The target is a DUF3768 domain-containing protein from Flavobacteriaceae, and the sequence used here may represent just one domain of it. Its binding site centres on a helical face where hydrophobic side chains lie among polar and charged ones, with a loop and parts of strands alongside. The binder is a nanobody, followed here through a ranked series of mutants. All structures and all effects on binding described below come from computer prediction, and none has been measured in a laboratory.

Target sequence: MNYNTKLLAEQNDMFRKHIGMLEADTIEVKGKYCMTQGVANLTNFQKLDTLIKLWEYNDFSVEEDVYNEHSFGRITLDENKQDILWKIDYFDTNYEYGSEDPSNLNITRRVLTVMLPSEY

Starting nanobody sequence: QVQLVESGGGLVQAGGSLRLSCAASGFTFSRLDMAWFRRAPGKEREFVAAIDAGEDRTFYTDSVKGRFTISRDHAKNTVSLQMNSLRPEDTAVYYCATIYDDSYSAYWGQGTRVTVSA

The two are predicted to dock like this:
Amino acid sequence: MNYNTKLLAEQNDMFRKHIGMLEADTIEVKGKYCMTQGVANLTNFQKLDTLIKLWEYNDFSVEEDVYNEHSFGRITLDENKQDILWKIDYFDTNYEYGSEDPSNLNITRRVLTVMLPSEY
Amino acid sequence: QVQLVESGGGLVQAGGSLRLSCAASGFTFSRLDMAWFRRAPGKEREFVAAIDAGEDRTFYTDSVKGRFTISRDHAKNTVSLQMNSLRPEDTAVYYCATIYDDSYSAYWGQGTRVTVSA
């Protein structure tokens, strides 16, 4: 078990809470935000609903967030009950391979991906 | 050149009301989702309210539901935040933002200060 799980959760929370924000390029937790084709095809209202629920996300359970590092979650849109998944993956600075030490921000870049369950 | 300008902030007593306004220039205002955020001293910026571009449907964070109302005036190309029953914990700089359609990018104004005295 990685004893730095609390630090990872804090870093992941910071990264998730900045999706869609101009200053996301200025925070110390660096990375990219991506959406799959299925999410891109949602209506503008559904995308806004998704962003709001990501910003306010606080429903972490042990079963869905296996290592309790706040790197995976599921939201349900109010309008149509569409489930949306999100996850954070850790990469090296070139986005080519996995990070050797995810909590080391100097060598780690994150990718937060928003997707439909069918695209998981 | 996209520019958002907030106005309407000020000093108000608890229980009072203020109406914030956001004017946009340099883009087609009616085609974008709009939101209000706030940052209290020493805290992270937090979501307050949003209004969608197409049908003016609204979202609110729990702490302001029933007290704040976001609205859009398409003729004036403005978005407003009516803030009623103000509390000292509503003290913050309030920012108007637009969510651009290129996947979660936003443009922000410089903010307007709201101070709620006990």
């Amino acid at each position: 078990m990685n004893y730095n799980t609390k630090l990872l959760a804090e870093q992941n929370d910071m990264f998730r809470k900045h999706i869609g924000m101009l200053e996301a390029d200025t925070i110390e937790v660096k990375g990219k935000y991506c959406m799959t084709q299925g999410v891109a095809n949602l209506t503008n209202f559904q995308k806004l609903d998704t962003l709001i629920k990501l910003w306010e996300y606080n429903d972490f359970s042990v079963e869905e967030d296996v290592y309790n590092e706040h790197s995976f979650g599921r939201i349900t849109l109010d309008e149509n009950k569409q489930d949306i998944l999100w996850k954070i993956d850790y990469f090296d600075t070139n986005y080519e391979y996995g990070s050797e030490d995810p909590s080391n921000l100097n060598i780690t870049r994150r990718v937060l991906t928003v997707m439909l369950p069918s695209e998981y | 050149q996209v520019q958002l300008v907030e106005s309407g902030g000020g000093l108000v007593q608890a229980g009072g009301s203020l109406r914030l306004s956001c004017a946009a220039s340099g883009f087609t205002f009616s085609r974008l989702d709009m939101a209000w955020f706030r940052r209290a001293p020493g805290k992270e910026r937090e979501f307050v309210a949003a209004i969608d571009a197409g049908e003016d449907r609204t979202f609110y964070t729990d702490s302001v539901k029933g007290r704040f109302t976001i609205s859009r005036d398409h003729a004036k190309n403005t978005v407003s935040l009516q803030m009623n029953s103000l509390r000292p914990e509503d003290t913050a700089v309030y920012y108007c933002a637009t969510i651009y359609d290129d996947s979660y990018s936003a443009y922000w104004g410089q903010g307007t200060r709201v101070t709620v005295s006990a």

Residues are numbered sequentially along each chain, without an antibody numbering scheme. Every swap is made in the nanobody, and each mutant is built on and compared with the current lead, the best design up to that point.

The first mutant has glutamate in place of Asp52, a CDR2 residue that rests against the target's Phe45. The modelled interaction gets stronger, and this mutant becomes the current lead. Glu52 still meets Phe45, while the binder's Asp33 gains a hydrogen bond to the target's Asn44. The extra methylene may let these neighbouring groups settle more comfortably without altering the charge.

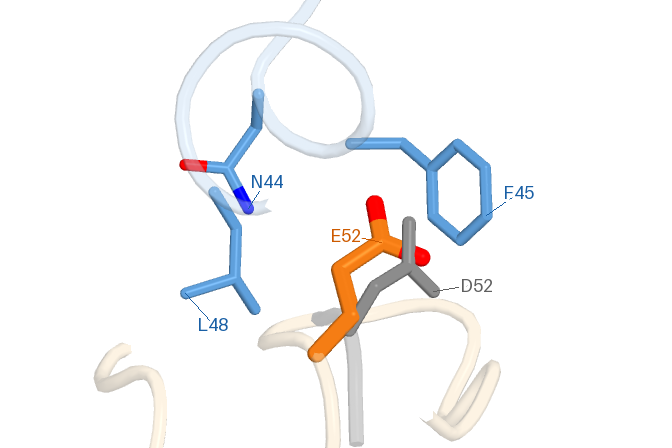
Glutamate in place of Asp52 near target Asn44, Phe45 and Leu48, with the old side chain gray, the new one orange and target residues blue. Dashes in these pictures mark polar contacts in a single prediction; the text goes by what most predictions agree on, which may be fewer bonds.

Also in CDR2, methionine goes in place of Ala50, which only grazes the target's Leu48 and Ile52. Predicted binding is about the same, so alanine stays. Methionine reaches both residues and the target's Trp55, but the binder's Ile99 loses its own contact with Trp55. One hydrophobic contact seems to be traded for another.

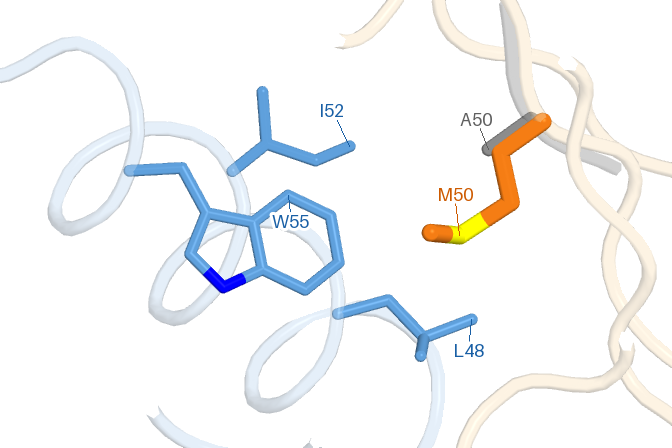
Methionine in place of Ala50, beside target Leu48, Ile52 and Trp55.

A double mutant puts tryptophan in place of Glu52, which leans on the target's Phe45, and leucine in place of Ser105, a CDR3 residue that brushes the target's Leu22. Predicted binding is far weaker, and the nanobody cannot be placed reliably. The indole may be too bulky for position 52, but the effects of the two swaps cannot be separated.

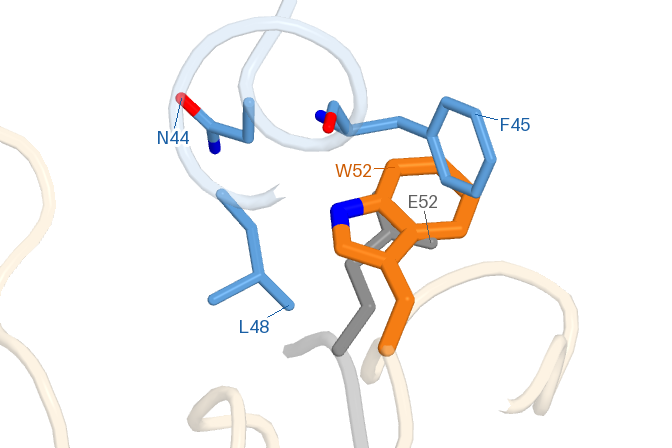
Tryptophan in place of Glu52, with target Asn44, Phe45 and Leu48.

Serine in place of Phe59 alters a CDR2 residue that lies across the target's Phe45, Leu48, Asp49 and Ile52. The modelled interaction gets much weaker, and no dependable arrangement of the complex emerges. Serine is probably too small and polar to cover this largely hydrophobic stretch of helix.

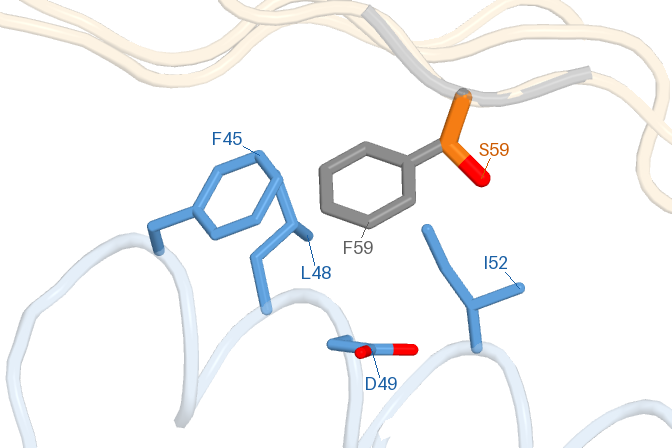
Serine in place of Phe59, laid onto the earlier design's pose, with target Phe45, Leu48, Asp49 and Ile52.

The next mutant carries histidine in place of Ser105, at its glancing contact with the target's Leu22. Predicted binding hardly changes, and the swap is not kept. Histidine merely skims the target's Gly20 and Met21, which suggests that this position lies at the margin of the interface.

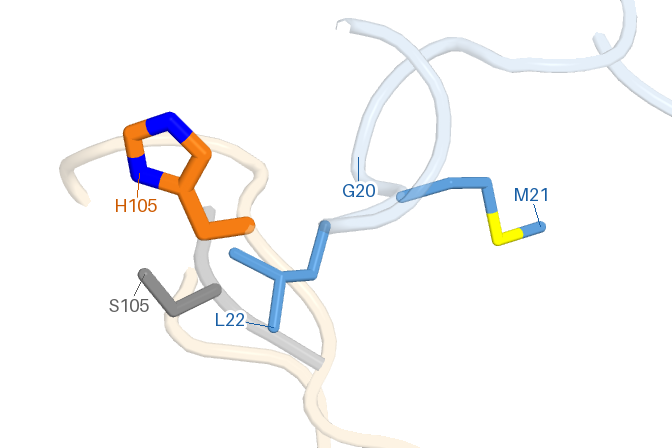
Histidine in place of Ser105, near target Gly20, Met21 and Leu22.

In CDR1, tyrosine goes in place of Asp33, which hydrogen-bonds to the target's Asn44 and sits against its Leu48. The result is far weaker predicted binding, with no trustworthy placement of the nanobody. A large ring probably cannot fit where a short polar side chain meets Asn44.

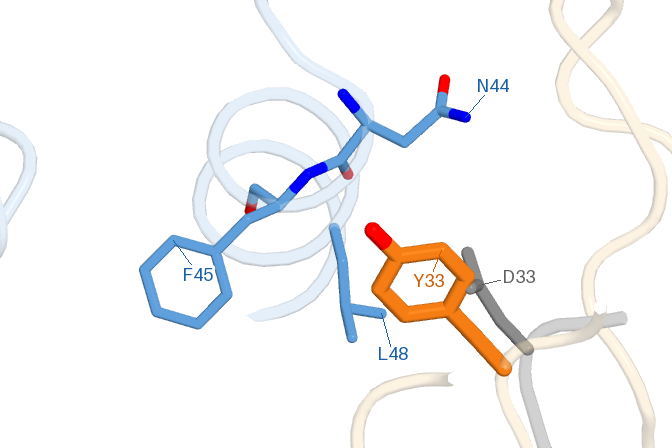
Tyrosine in place of Asp33, with target Asn44, Phe45 and Leu48.

Threonine in place of Arg57 changes a CDR2 residue that both touches the target's Phe45 and forms a salt bridge with its Glu79. The modelled interaction gets weaker. Threonine keeps the Phe45 contact but has neither the reach nor the charge to pair with Glu79. That loss apparently outweighs the contacts CDR3 gains with the target's Gly20, Met35 and Leu51.

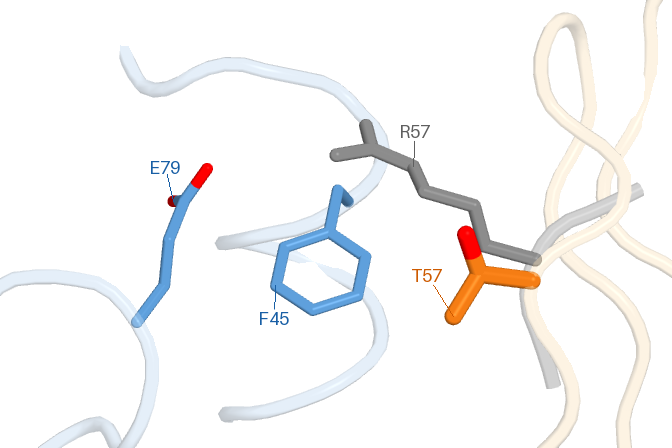
Threonine in place of Arg57, beside target Phe45 and Glu79.

Two swaps come together next: tryptophan in place of Asp33, the partner of the target's Asn44 and Leu48, and glutamine in place of Tyr104, a CDR3 residue lying against the target's Gly20 and Tyr33. Predicted binding is much weaker. Tryptophan touches the target's Asn44, Lys47 and Leu48 but lacks the hydrogen bond, and glutamine finds no lasting partner. Either loss could be responsible, and a new salt bridge from the binder's Asp101 to Lys47 does not compensate.

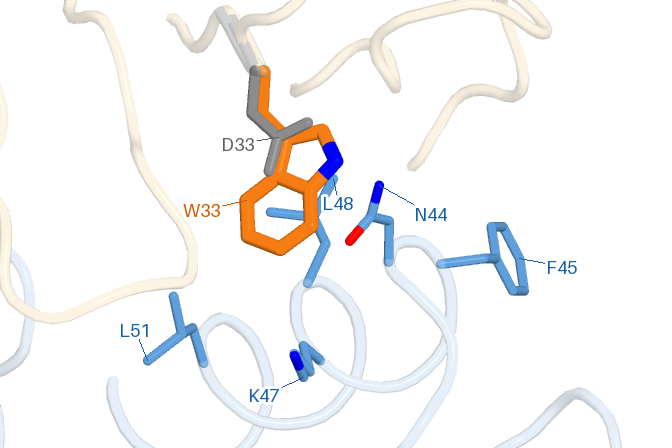
Tryptophan in place of Asp33, among target Asn44, Phe45, Lys47, Leu48 and Leu51.

Another mutant has aspartate in place of Phe59, the ring that spans the target's Phe45, Leu48, Asp49 and Ile52. The modelled interaction gets far weaker, leaving the binding geometry uncertain. The likely cost is twofold: hydrophobic cover disappears, and a negative charge arrives near the target's Asp49.

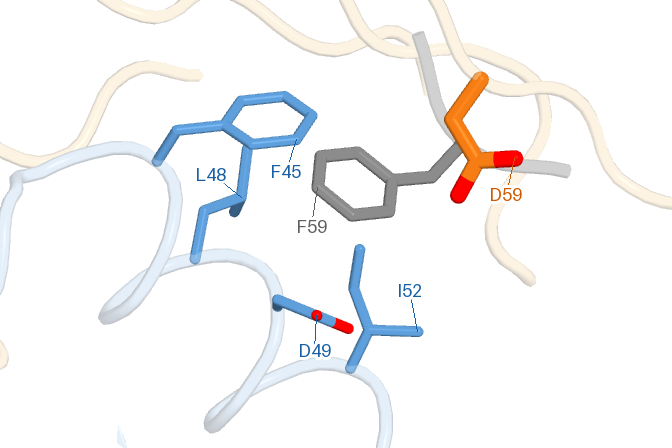
Aspartate in place of Phe59, with target Phe45, Leu48, Asp49 and Ile52.

Serine in place of Ala106 adds a hydroxyl to a CDR3 residue that rests on the target's Leu22. Predicted binding is stronger, and the swap joins Glu52 in the current lead. Serine lies against the target's Met21 and hydrogen-bonds to the backbone of Leu22. Loops often leave backbone groups unpaired, and a small polar side chain seems well suited to satisfying one here.

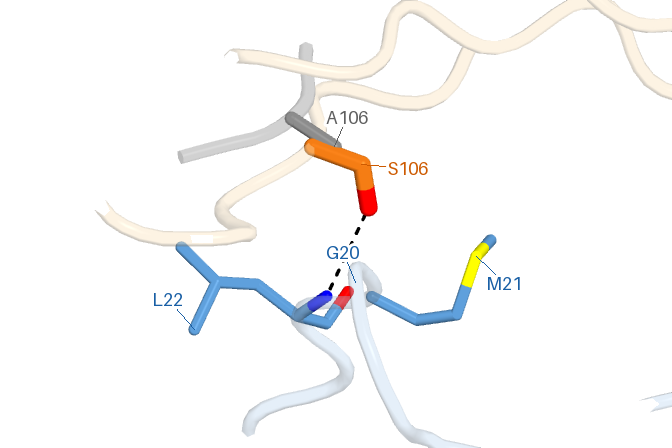
Serine in place of Ala106, beside target Gly20, Met21 and Leu22.

Leucine then goes in place of Ser106, which touches the target's Met21 and bonds to its Leu22 backbone. The modelled interaction gets much weaker. The nanobody shifts, with leucine reaching the target's Trp55 and making a main-chain hydrogen bond to its Gly20. The binder's Asp33, Phe59 and Ile99 lose their respective contacts with the target's Asn44, Leu48 and Trp55, so accommodating leucine appears to disturb the fit along the helix.

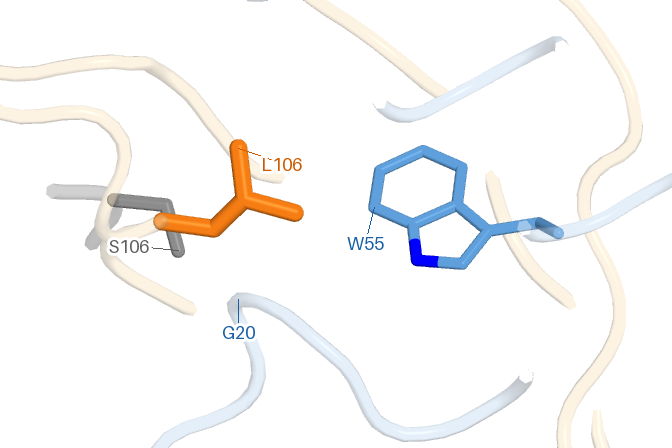
Leucine in place of Ser106, with the old binder laid onto the new pose, near target Gly20 and Trp55.

Isoleucine in place of Phe59 sets a branched side chain where the ring meets the target's Phe45, Leu48, Asp49 and Ile52. Predicted binding is essentially unchanged, and the current lead keeps phenylalanine. Isoleucine touches the same residues. Taken with the serine and aspartate mutants, this suggests that the position needs hydrophobic bulk, though not necessarily an aromatic ring.

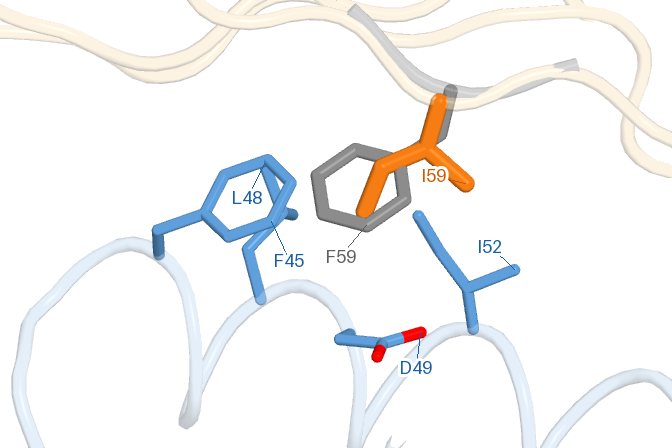
Isoleucine in place of Phe59, with target Phe45, Leu48, Asp49 and Ile52.

With asparagine in place of Ser106, an amide replaces the hydroxyl at the target's Met21 and Leu22. The modelled interaction holds about level, and serine is retained. Asparagine contacts both residues and hydrogen-bonds to the target backbone at Gly20 and Leu22. A compact polar group of either kind appears to suit this loop.

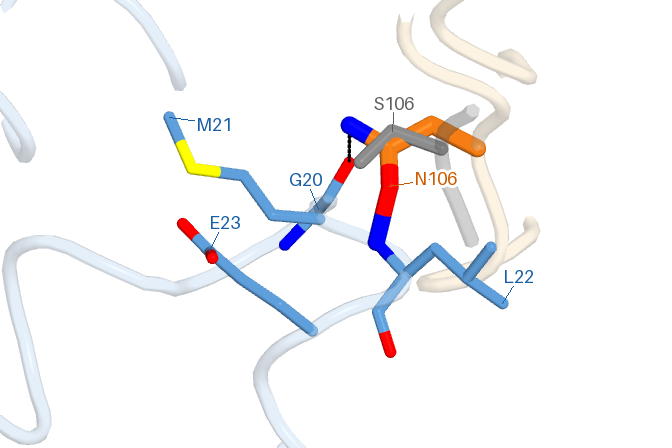
Asparagine in place of Ser106, near target Gly20, Met21, Leu22 and Glu23.

The following mutant has isoleucine in place of Ser106, again at the contact with the target's Met21 and Leu22. Here predicted binding is far weaker. Isoleucine presses against the target's Gly20 and Met21, but its side chain cannot hydrogen-bond. The binder's Asp33 also loses its bond to target Asn44, and its Glu44 loses a salt bridge to target Lys17, hinting that a poor local fit spreads across the interface.

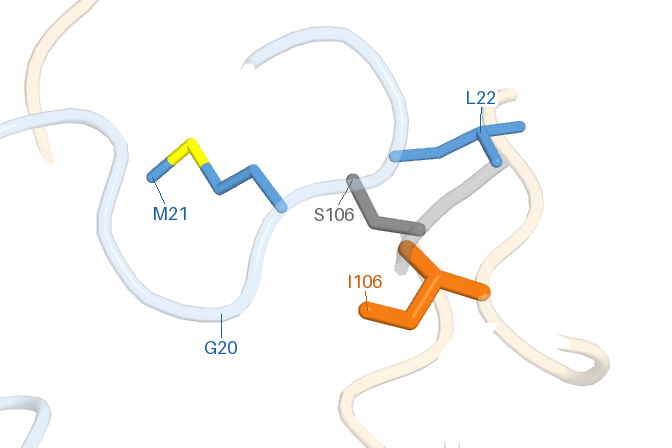
Isoleucine in place of Ser106, beside target Gly20, Met21 and Leu22.

Isoleucine in place of Asp33, which engages the target's Asn44 and Leu48, is paired with lysine in place of Tyr104, which in the current lead lies on the target's Gly20. The modelled interaction gets far weaker. Isoleucine keeps only the Leu48 contact, and lysine scarcely reaches the target's Leu22. The missing bond to Asn44 is a plausible cause, although the lysine may contribute.

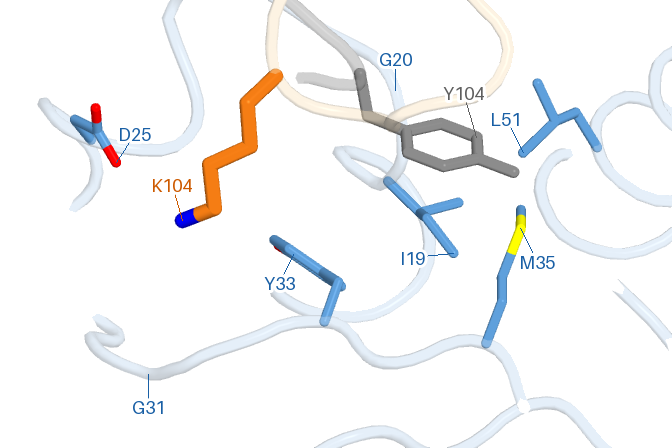
Lysine in place of Tyr104, with target residues including Ile19, Gly20, Tyr33, Met35 and Leu51.

Within CDR3, one mutant combines proline in place of Asp101, which lightly touches the target's Asn44, with arginine in place of Tyr104, the neighbour of its Gly20. Predicted binding stays much the same, and neither swap is carried forward. Proline settles against the target's Lys47 and Leu51, and arginine against its Tyr33. Tyrosine thus seems replaceable at position 104, at least alongside this proline.

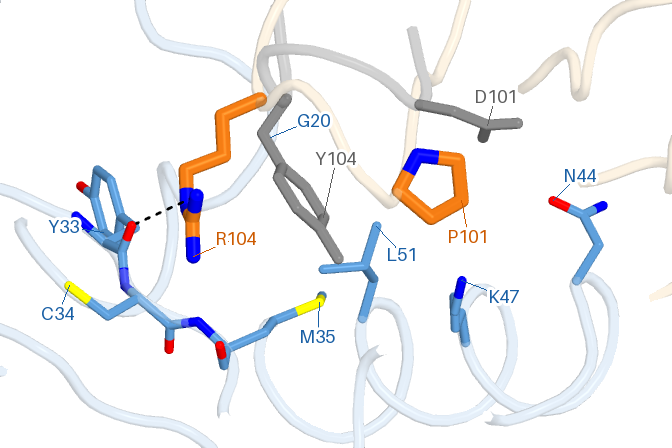
Arginine in place of Tyr104 and proline in place of Asp101, with target residues including Gly20, Tyr33, Asn44, Lys47 and Leu51.

Valine goes in place of Arg57, the residue that bridges to the target's Glu79 while leaning on its Phe45. Weaker predicted binding follows. Valine still touches Phe45, but the salt bridge is gone, and the binder's Glu52 exchanges that same ring for the target's Leu48. As with threonine, the lost charge pair is the likely explanation.

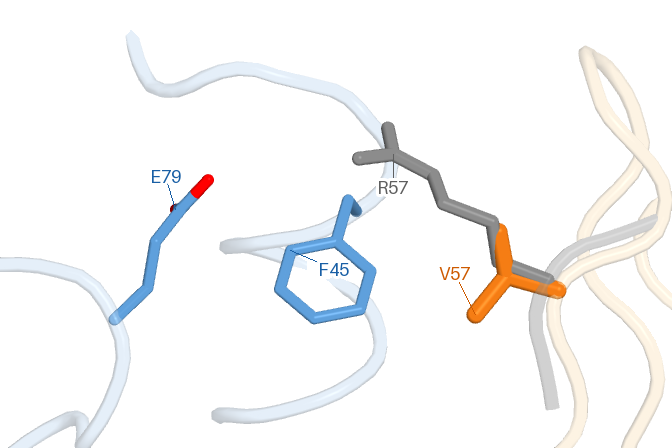
Valine in place of Arg57, beside target Phe45 and Glu79.

Phenylalanine in place of Ser106 brings a ring to the position that meets the target's Met21 and Leu22. The modelled interaction gets much weaker. The new residue contacts the target's Gly20, Leu51 and Trp55 and bonds to Gly20 through its main chain. However, the binder's Asp33, Glu44 and Ile99 part from the target's Asn44, Lys17 and Trp55, respectively. Hydrophobic bulk here again seems to gain local contacts at the expense of others.

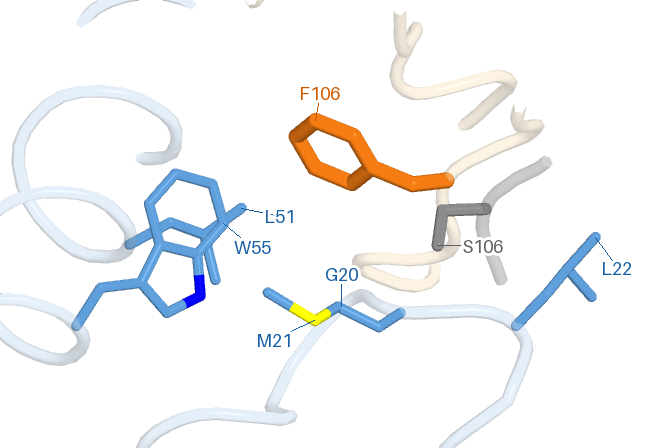
Phenylalanine in place of Ser106, among target Gly20, Met21, Leu22, Leu51 and Trp55.

Asparagine in place of Asp33, the contact for the target's Asn44 and Leu48, comes with glycine in place of Ala53, a CDR2 residue that just brushes Asn44. Predicted binding is far stronger, and both swaps enter the current lead. Both new residues make the same contacts as their predecessors. Elsewhere, the binder's Arg39 and Arg45 form salt bridges with the target's Asp25, and the binder's Asp101 meets target Lys47, while Arg45 gives up its bridge to target Glu23 and Ser106 leaves target Met21. Removing a charge or freeing the backbone may help, but the local contacts do not explain the gain, and neither swap can be credited alone.

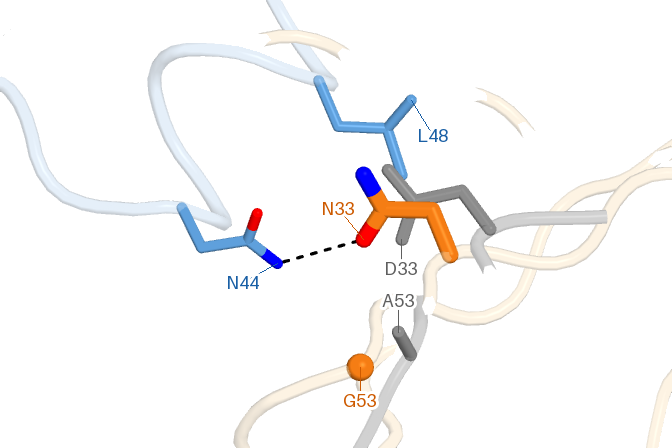
Asparagine in place of Asp33 and glycine in place of Ala53, near target Asn44 and Leu48.

The best design of the series therefore carries Asn33, Glu52, Gly53 and Ser106. Its interface is modelled with confidence, and its predicted binding is far stronger than that of the starting nanobody.

Final nanobody sequence: QVQLVESGGGLVQAGGSLRLSCAASGFTFSRLNMAWFRRAPGKEREFVAAIEGGEDRTFYTDSVKGRFTISRDHAKNTVSLQMNSLRPEDTAVYYCATIYDDSYSSYWGQGTRVTVSA

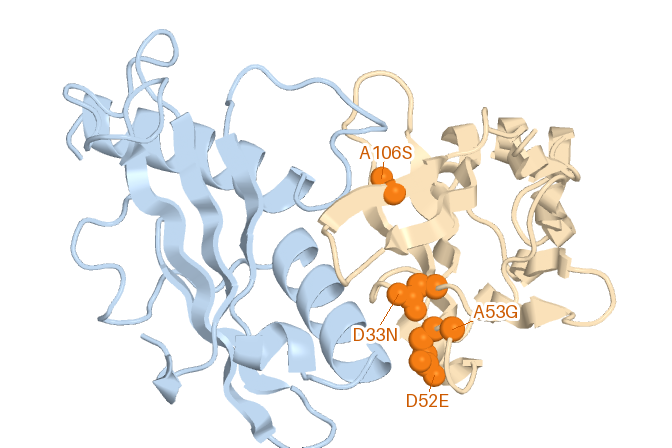
The whole final complex, with the target pale blue, the binder pale orange and the side chains that differ from the start as orange spheres.

Against this target, the predictions favor a hydrophobic centre bordered by well-placed polar groups. Binder position 59 calls for a substantial nonpolar side chain, phenylalanine or isoleucine, over the target's Phe45, Leu48 and Ile52. The binder's Phe37, Phe47, Ile99 and Trp108 extend that cover to the target's Met21 and Trp55, although no mutant tests them. The binder's Tyr104 ends up among the target's Ile19, Tyr33, Met35 and Leu51, but its contacts vary between models and it is never swapped alone.

Around that centre, the favored binder has a short hydrogen-bonding residue at 33 facing the target's Asn44, at best asparagine accompanied by glycine at 53. It has glutamate at 52, arginine at 57 to pair with the target's Glu79, and serine or asparagine at 106 to bond to the backbone of the target's loop. The predictions argue against small polar or acidic residues at 59, short uncharged ones at 57, and bulky hydrophobic ones at 106 and probably at 33, even where these offer new contacts of their own.